Side-chain edits to a minibinder against a Boletales F-box protein

A histidine on one of the target's strands, able both to hydrogen bond and to lie against an aromatic ring, meets the first helix of an 88-residue minibinder. The target is an F-box domain-containing protein from Boletales.

Target sequence: MTTLSSNTLPPQVCKRIVRWTRRSDLVALCLTCRALQREAEAKLYETIASGNVQVTFRACQSITSQARLGSYVRSFYVFQDSRRSQREFSKEFWGVVQRALSKMRSLECLVIHDPVYTNSWVLGDIARIPFQLQEARLLFYWDSNLVRFLESQNKLKSLHTFDGPDGDPSLQLEVGSLPELQVFDGSLVAAEHIVSVTTSLTHLQVTLDRGSESDVLTFIPRLSLLASLRALNLLHLSERLAVQAVQLIATTCCTLRHLGLIPLPLPGPDLIHIYRALLSMPHMQVLEVNTAAWTPQPTGVQQRILAADIRVYCPSIEYVCFWSGGGRTLWVLDGNDWSYHADNGHHLQLDGLWKPRGLF

Starting binder: SIKRIIRRIKYNFLWKYPYVPNPGDRLIVYFFVNGEWIEIDIDDLLDYDFEGDDDSDDGVRIEYFDDFTILYHGDYIVIIIFVYPDDN

This is the structural model for those sequences.
């Protein structure tokens, strides 16, 4: 007995088969179509990451109207295109964002860049927050709304926040806050708030500016409390402070596997002081340096020589990254040979070498 | 406060998405003070003692453009220009 197929059947027999099983097949087709529709909606709403404010507004309106859509959201980004980042968003926009957030019970990653820093109230009603984040990037003033929100987030592993002197420095996180925090990226002022209450950090990036640069030397010794710290990255560390900062880091954080972004002195006594400090760091695998102030910039041959010299003082080193202008060159040790990859800002590791993912 | 607004503009410039360190990124600041235009470092501007500045933002008028922002406060004018060397 052969198994019948539609390709071998006369048209009249195919017609009768369709009619006979049509109700059953129609029910099965409807169930299949509904499952595919749910899958498509889940994929479409899983990530909301538009730099177009109007697109974000419409997505939030849909979520407010249909709470089911909010339950699909895993990642939610609120920002505007880079060349317009200074213009504030409307009150209506923030209102719809707040309502949409209350529907996002599965949210894991939240990114909010408020260009005026004043709209943390969208997170202020803790009773209406249905989610526990794993990652947050929140650019608001350090205020009571932000602080109370962070205290409520018990699963947070990665935090970026950027606060200056305009926040309220008297607002402290409660002891025991952020119990699972591993990665912090922020201003020096924000880092001081975080380090005061958490000991679980493994990866730390701190952005400095002229107003805070001398405070970095009093901050570094506090890192001795971070027993698990593996990576430290200091952005905009001034050339004037490089030797002192590296010497303090070497005595405070000798178990680091990653150090950057160090302004590398020209050949001479200061460079030797940097190299000598590296002797105290036997676990270092990655060093990132800035040579933008060199005149002339080091050639590829000079960079290889510098990488080899660094390895003499720091035998565990496997990667040396040179930053100059808008680009970087990554030197990778393979056996006894250094090989390099130039990247003019298009490197696939967008989060940088200091972060836990993409390392090695 | 005009200082508060200047600081948040500086901080918005320091943070960008997606993050990649860009050591050539900078701000160019022009300051109209005492009837003259001067080019000034933003941190020197933040140290300036602005007459009539208070904790309120109400006395500051802001004009936004794609690659610069203008602040007006009393007789003071501040122009902040955003420069990204790897941007064509």
């Amino acid at each position: 007995m052969t198994t019948l197929s539609s390709n071998t059947l006369p048209p009249q027999v195919c017609k009768r088969i369709v009619r006979w099983t049509r109700r059953s097949d129609l029910v099965a087709l409807c169930l299949t179509c509904r499952a595919l529709q749910r899958e498509a909606e889940a994929k479409l709403y899983e990530t909301i990451a538009s730099g177009n404010v109007q697109v974000t507004f419409r997505a939030c309106q849909s979520i407010t109207s249909q709470a089911r859509l909010g339950s699909y959201v895993r990642s939610f980004y609120v920002f505007q295109d880079s060349r317009r980042s200074q213009r504030e968003f409307s009150k209506e926009f923030w209102g719809v964002v707040q309502r949409a957030l209350s529907k996002m019970r599965s949210l894991e990653c939240l990114v909010i860049h408020d260009p005026v820093y004043t709209n943390s109230w969208v997170l202020g009603d803790i009773a209406r927050i249905p989610f526990q984040l794993q990652e947050a990037r929140l650019l608001f003033y350090w205020d009571s709304n932000l602080v109370r929100f962070l205290e409520s987030q018990n699963k947070l592993k990665s935090l970026h926040t950027f606060d200056g002197p305009d926040g309220d420095p008297s607002l402290q996180l409660e002891v025991g806050s952020l119990p699972e925090l591993q990665v912090f990226d922020g201003s020096l002022v924000a880092a001081e708030h975080i380090v005061s209450v958490t000991t679980s950090l493994t990866h730390l990036q701190v952005t400095l500016d002229r107003g805070s640069e001398s405070d970095v030397l009093t901050f570094i010794p506090r890192l001795s409390l971070l027993a698990s710290l593996r990576a430290l990255n200091l952005l905009h560390l001034s050339e004037r402070l490089a030797v002192q900062a590296v010497q303090l880091i070497a005595t405070t954080c000798c178990t680091l596997r990653h150090l950057g972004l160090i302004p590398l002195p020209l050949p001479g006594p200061d460079l030797i002081h940097i190299y000598r400090a590296l002797l105290s760091m036997p676990h270092m695998q990655v060093l990132e340096v800035n040579t933008a102030a060199w005149t002339p910039q080091p050639t590829g041959v000079q960079q290889r020589i510098l990488a080899a010299d660094i390895r003499v003082y720091c035998p565990s080193i496997e990667y040396v990254c040179f930053w100059s202008g808008g680009g970087r060159t990554l030197w990778v040790l393979d056996g006894n040979d250094w090989s390099y990859h130039a990247d003019n800002g298009h490197h696939l590791q967008l989060d940088g070498l200091w972060k836990p993912r993409g390392l090695f | 406060s005009i200082k508060r607004i200047i600081r948040r503009i500086k901080y918005n410039f320091l943070w960008k998405y997606p993050y990649v360190p860009n050591p050539g990124d900078r701000l160019i600041v022009y300051f109209f003070v005492n009837g003259e235009w001067i080019e000034i470092d933003i941190d020197d501007l933040l140290d300036y003692d602005f007459e009539g500045d208070d904790d309120s933002d109400d006395g500051v008028r802001i004009e936004y453009f794609d690659d610069f922002t203008i602040l007006y406060h009393g007789d003071y004018i501040v122009i902040i220009i955003f420069v990204y060397p790897d941007d064509n």

All structures here are models, and every change in binding is a prediction rather than a measurement. Each variant is built on the baseline, the best design so far, and compared with it.

In the starting model, that histidine, the target's H113, touches the binder's N12 and W15. Nearby, the binder's R7 and K10 form salt bridges with the target's D166 and D209.

Variant 1. Y19→F, in a binder loop, is predicted to be neutral. The tyrosine rests against the target's L235, whereas phenylalanine, lacking the hydroxyl, only grazes the target's D81 and Q349. Binder D67 gains a salt bridge to target R84, which may offset the loss. The baseline stands.

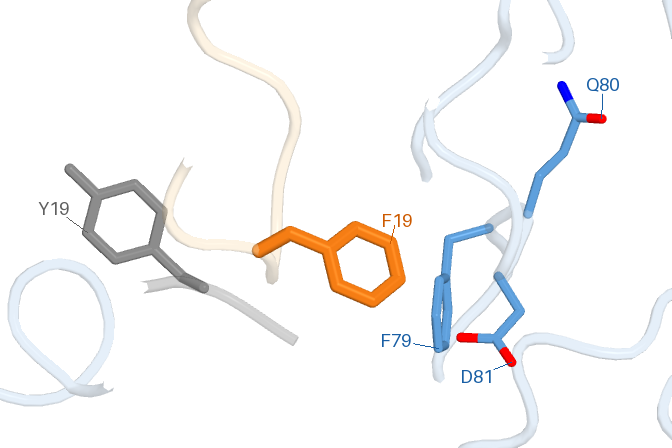
Y19→F near target F79, Q80 and D81, with the old binder overlaid on the new pose: old side chain gray, new one orange, target residues blue. Here and below, any dashes link polar atoms that lie close in one sampled model; the description keeps to bonds found in a majority of the models.

Variant 2. D43→E, in the second helix, makes no appreciable difference in silico. Aspartate lies against the target's R210, while the longer glutamate just brushes it. Keeping the negative charge near this arginine may be enough here. The edit is not kept.

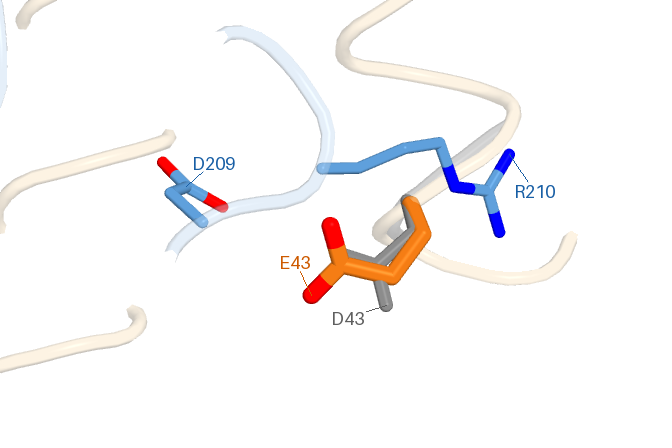
D43→E beside target D209 and R210, with the old binder overlaid on the new pose.

Variant 3. The loop edit V20→L is predicted to be neutral. Valine skims the target's L350, and leucine skims both Q349 and L350. The extra carbon apparently finds little to bury, and valine stays.

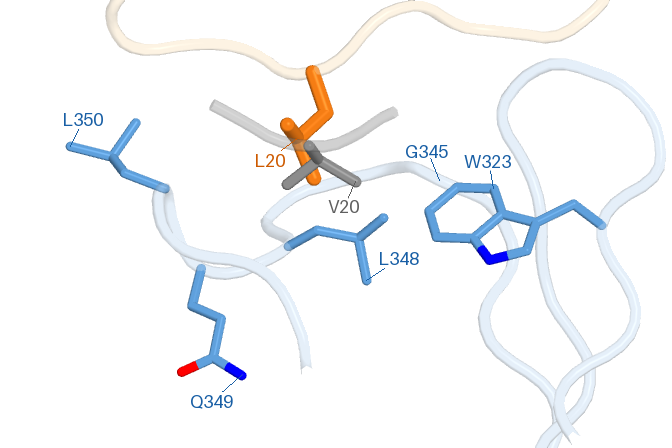
V20→L near target W323, Q349 and L350.

Variant 4. With D66→N, in another loop, the variant matches the baseline in silico. Aspartate is only marginally in touch with the target's R83 and R84, and asparagine with R84 alone. The lost charge was in no salt bridge, which may explain the tolerance. The baseline is unchanged.

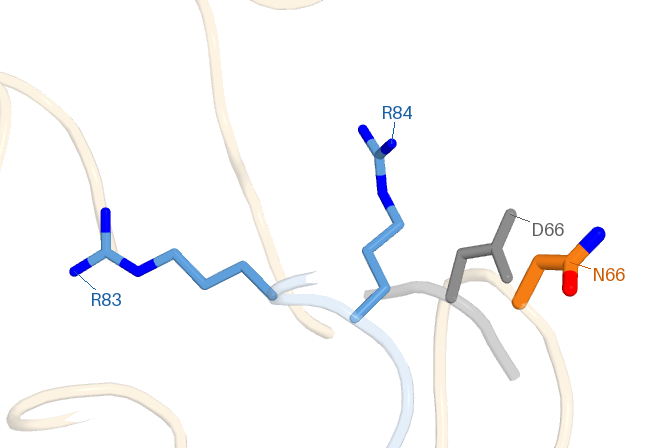
D66→N beside target R83 and R84.

Variant 5. R8→V, in the first helix, is predicted to be strongly deleterious. Arginine lays its long side chain against the target's V116 and Y117; with valine, the binder cannot be placed reliably. A short, branched residue probably cannot reach that surface, and valine also favors helices less. R8 stays.

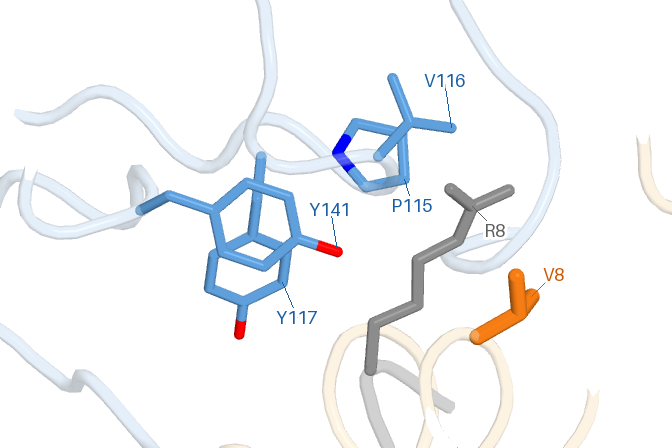
R8→V near target V116, Y117 and Y141, with the variant overlaid on the earlier pose.

Variant 6. N12→Y, a turn further along, underperforms by a wide margin in silico. The asparagine hydrogen bonds to the target's Q86, H113 and Y117 and to the backbone of P115. The tyrosine variant yields no trustworthy complex. Its ring is probably too bulky for this polar niche and cannot reproduce the amide's bonding pattern, so N12 is retained.

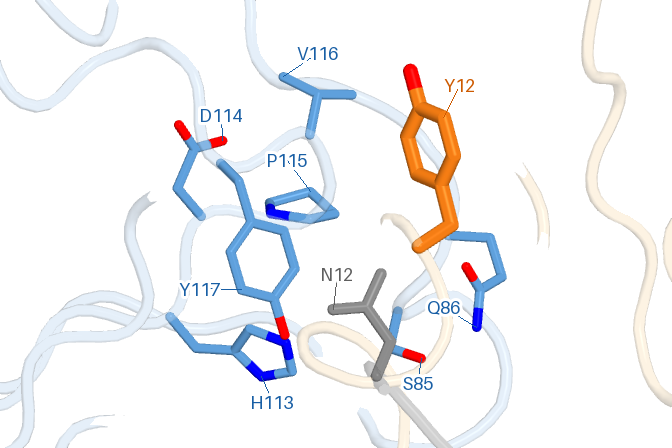
N12→Y among target Q86, H113, P115 and Y117, with the variant overlaid on the earlier pose.

Variant 7. R7→H in the first helix, Y64→D in the third strand and D86→E in a loop are together predicted to be highly deleterious. In the baseline, R7 lies along the target's P165 and pairs with D166, binder Y64 leans on target Q86 and R87, and binder D86 has no lasting contact. The variant's binding mode is uncertain. Losing the salt bridge or the aromatic surface could be responsible, but the edits cannot be separated, and all are dropped.

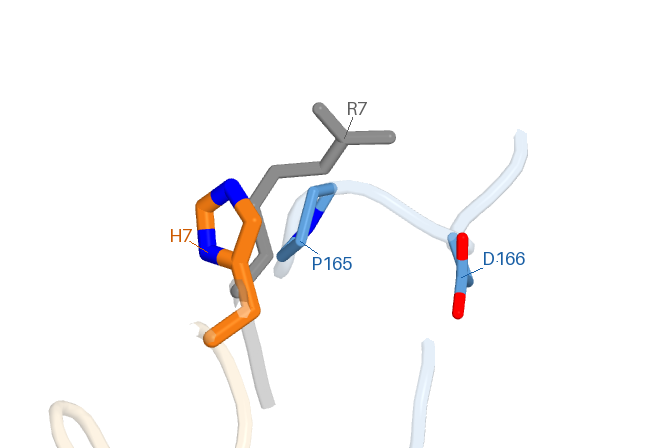
R7→H beside target P165 and D166.

Variant 8. P23→Y, in the loop after the first helix, outperforms the baseline in silico. Proline hardly reaches the target's G325, but tyrosine settles against W323, G326 and G327. Glycines leave the backbone exposed, plausibly offering a good resting place for a flat ring. Binder Y11, Y17 and Y84 also gain contacts, with target D163, R137 and R84 respectively. This variant becomes the baseline.

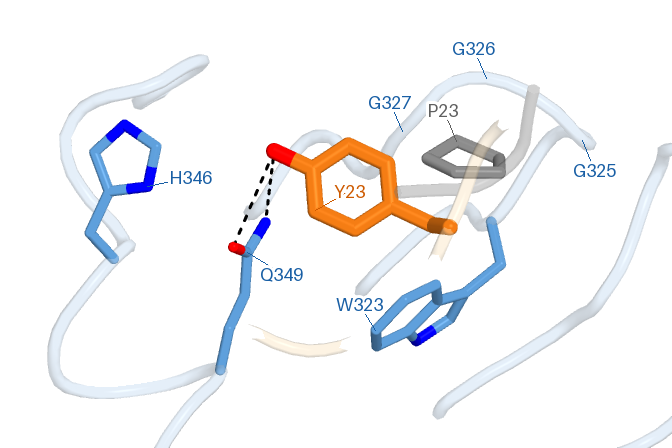
P23→Y near target W323, G325, G326 and G327, with the old binder overlaid on the new pose.

Variant 9. Combining D44→Y in the second helix with F82→H in the fifth strand is predicted to be severely deleterious. D44's salt bridge to the target's R210 disappears, and tyrosine finds no replacement partner. Binder F82 rested on target Q86, whereas the more polar histidine only grazes target S82. The binder also sits differently. Either loss could matter, and neither edit is kept.

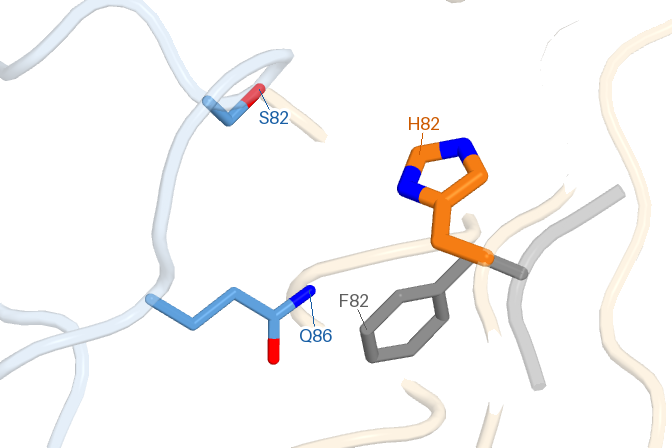
F82→H beside target S82 and Q86.

Variant 10. I9→R in the first helix, with G59→D in a loop, is predicted to be beneficial. Isoleucine simply lay against the target's Q86; R9 hydrogen bonds to that residue and to the backbone of P115. Position 59 stays clear of the target in both forms. The binder repositions, and its R8 gains a hydrogen bond to target Y141. Arginine's polar reach is a plausible explanation, though neither edit is tested alone. Both enter the baseline.

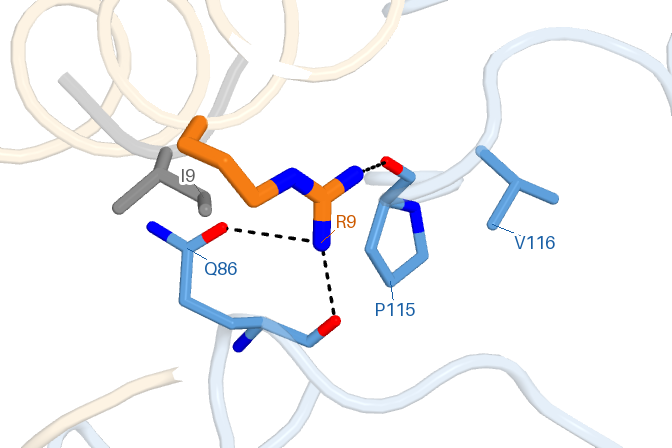
I9→R near target Q86, P115 and V116.

Variant 11. R9→I and K16→L in the first helix, plus P21→I in the following loop, underperform badly in silico. R9 had bonded to the target's Q86 and P115, K16 had skimmed Q80, D81 and S82, and P21 had rested on G325. None of the replacements holds a contact, and the binder moves, taking its R4 and R8 off target Y141. Losing proline's rigidity may unsettle the loop, but that is not isolated. The baseline stands.

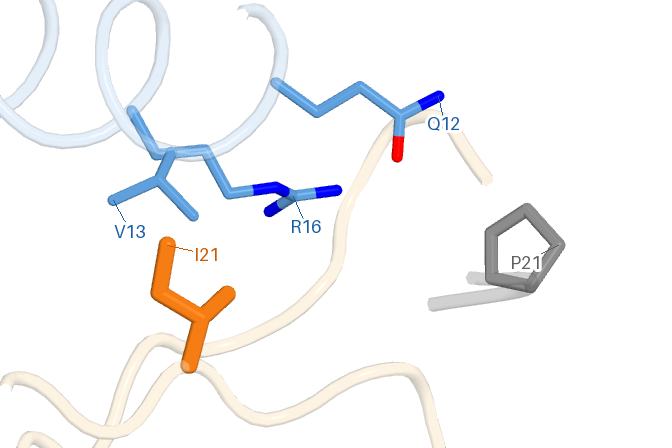
P21→I with target Q12, V13 and R16, the old binder overlaid on the new pose.

Variant 12. The set W15→L in the first helix, D43→E in the second and D66→L in a loop is predicted to be strongly deleterious. Tryptophan spans a broad target patch including H113, R137, L139, H160 and F162, of which leucine reaches only H113 and L139. E43 brings its charge near the target's like-charged D209. D66, which in this baseline forms salt bridges with target R84 and R87, gives way to a leucine that merely leans on R84. Each change could contribute, although D43→E alone was neutral on the starting design. All are discarded.

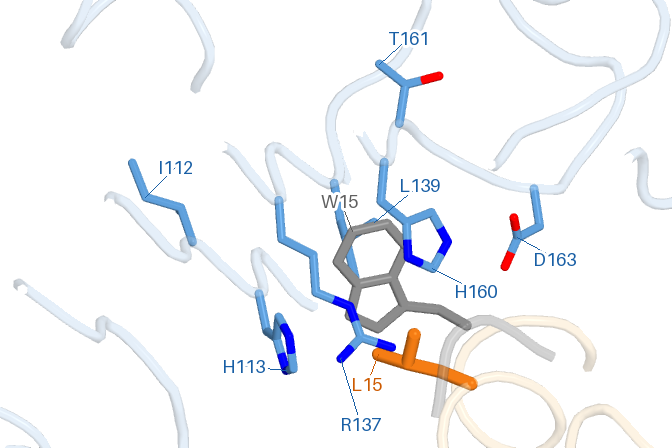
W15→L among target H113, R137, L139 and H160.

Variant 13. K16→L, paired with F68→M in the fourth strand, greatly underperforms in silico. K16 has only glancing contact with the target's Q80, D81 and S82, and F68 has no persistent contact. The variant gives no dependable model of the complex, which these contacts do not explain. An effect on the binder's own fold is possible. Neither edit is carried forward.

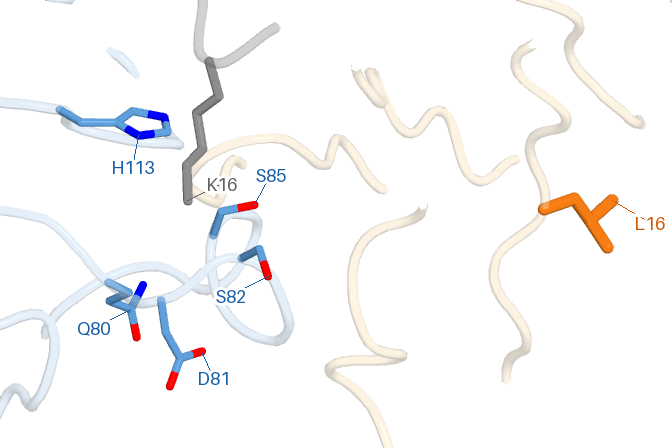
K16→L near target Q80, D81, S82 and S85, with the variant overlaid on the earlier pose.

Variant 14. R9→I and K16→L, with F32→Y in the first strand, outperform the baseline in silico. I9 gives up arginine's side-chain hydrogen bonds but lies against the target's Q86 and keeps a backbone bond to it. L16 nestles against target S82 and S85, closer than lysine came, and binder N12 fits more snugly against target H113 and Y117. Position 32 is out of contact before and after. Variant 11 shared the helix edits, so their effect appears to depend on what accompanies them: keeping P21, adding Y32, or both. All three edits join the baseline.

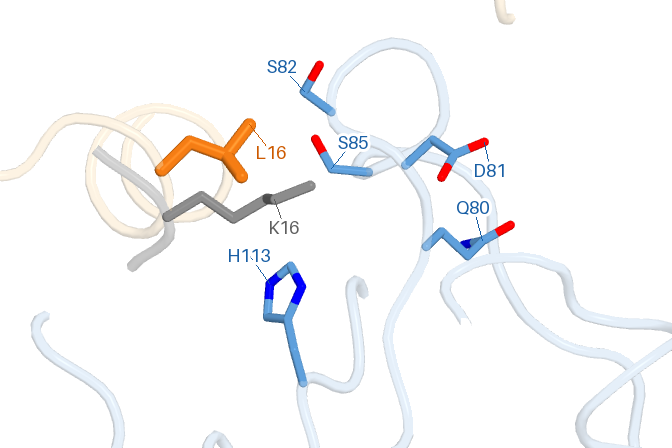
K16→L near target Q80, D81, S82 and S85.

Variant 15. The loop edit R26→M is predicted to be deleterious. Arginine brushes the target's G325 and G326, and methionine instead brushes L348. Such light contacts explain little, but binder N12 also loses its close fit against target H113 and Y117, suggesting an indirect effect. R26 stays.

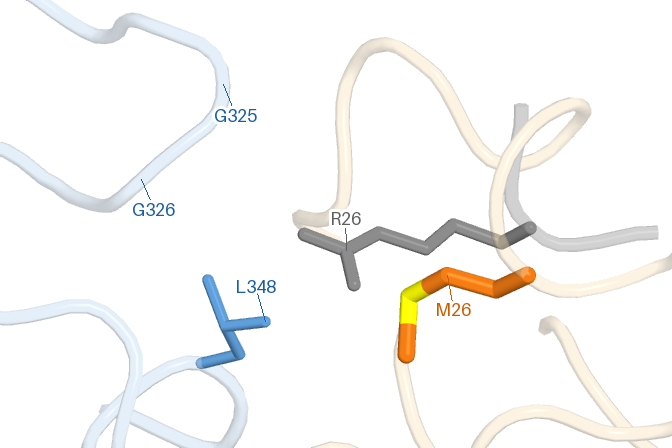
R26→M near target G325, G326 and L348.

The best design is variant 14, which far outperforms the start in silico and has a confidently modelled interface. It carries K16→L, P23→Y, F32→Y and G59→D, with position 9 back at isoleucine.

Final binder: SIKRIIRRIKYNFLWLYPYVPNYGDRLIVYFYVNGEWIEIDIDDLLDYDFEGDDDSDDDVRIEYFDDFTILYHGDYIVIIIFVYPDDN

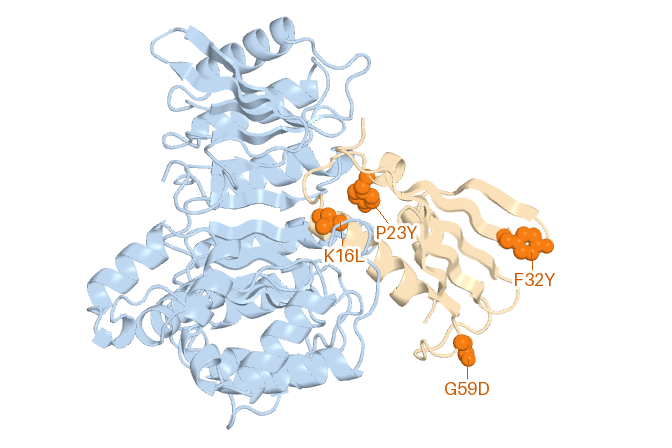
The final complex, with the target pale blue, the binder pale orange and side chains that differ from the start as orange spheres.

The predictions favor a binder anchored by its first helix. Position 8 wants a long side chain such as arginine against the target's V116, Y117 and Y141, and position 12 a compact amide that bonds to the target's Q86, H113 and Y117. The models also support a broad tryptophan at 15, over target H113, L139 and H160, though it was only changed alongside other residues. Isoleucine or arginine can serve at 9, and leucine suits 16 only in some combinations.

In the following loop, tyrosine is favored over proline at 23, although it lies against target H236 in the final model, having first rested on W323. Around the edges, charges are complementary: binder R7 and K10 meet target D166 and D209, binder D44 and D47 meet target R210, and binder D66, D67 and D87 meet target R83 or R87. The predictions argue against a short branched residue at 8, a bulky ring at 12 and methionine at 26. On the weaker evidence of combined edits, they also discourage breaking salt bridges, shrinking W15 or replacing P21.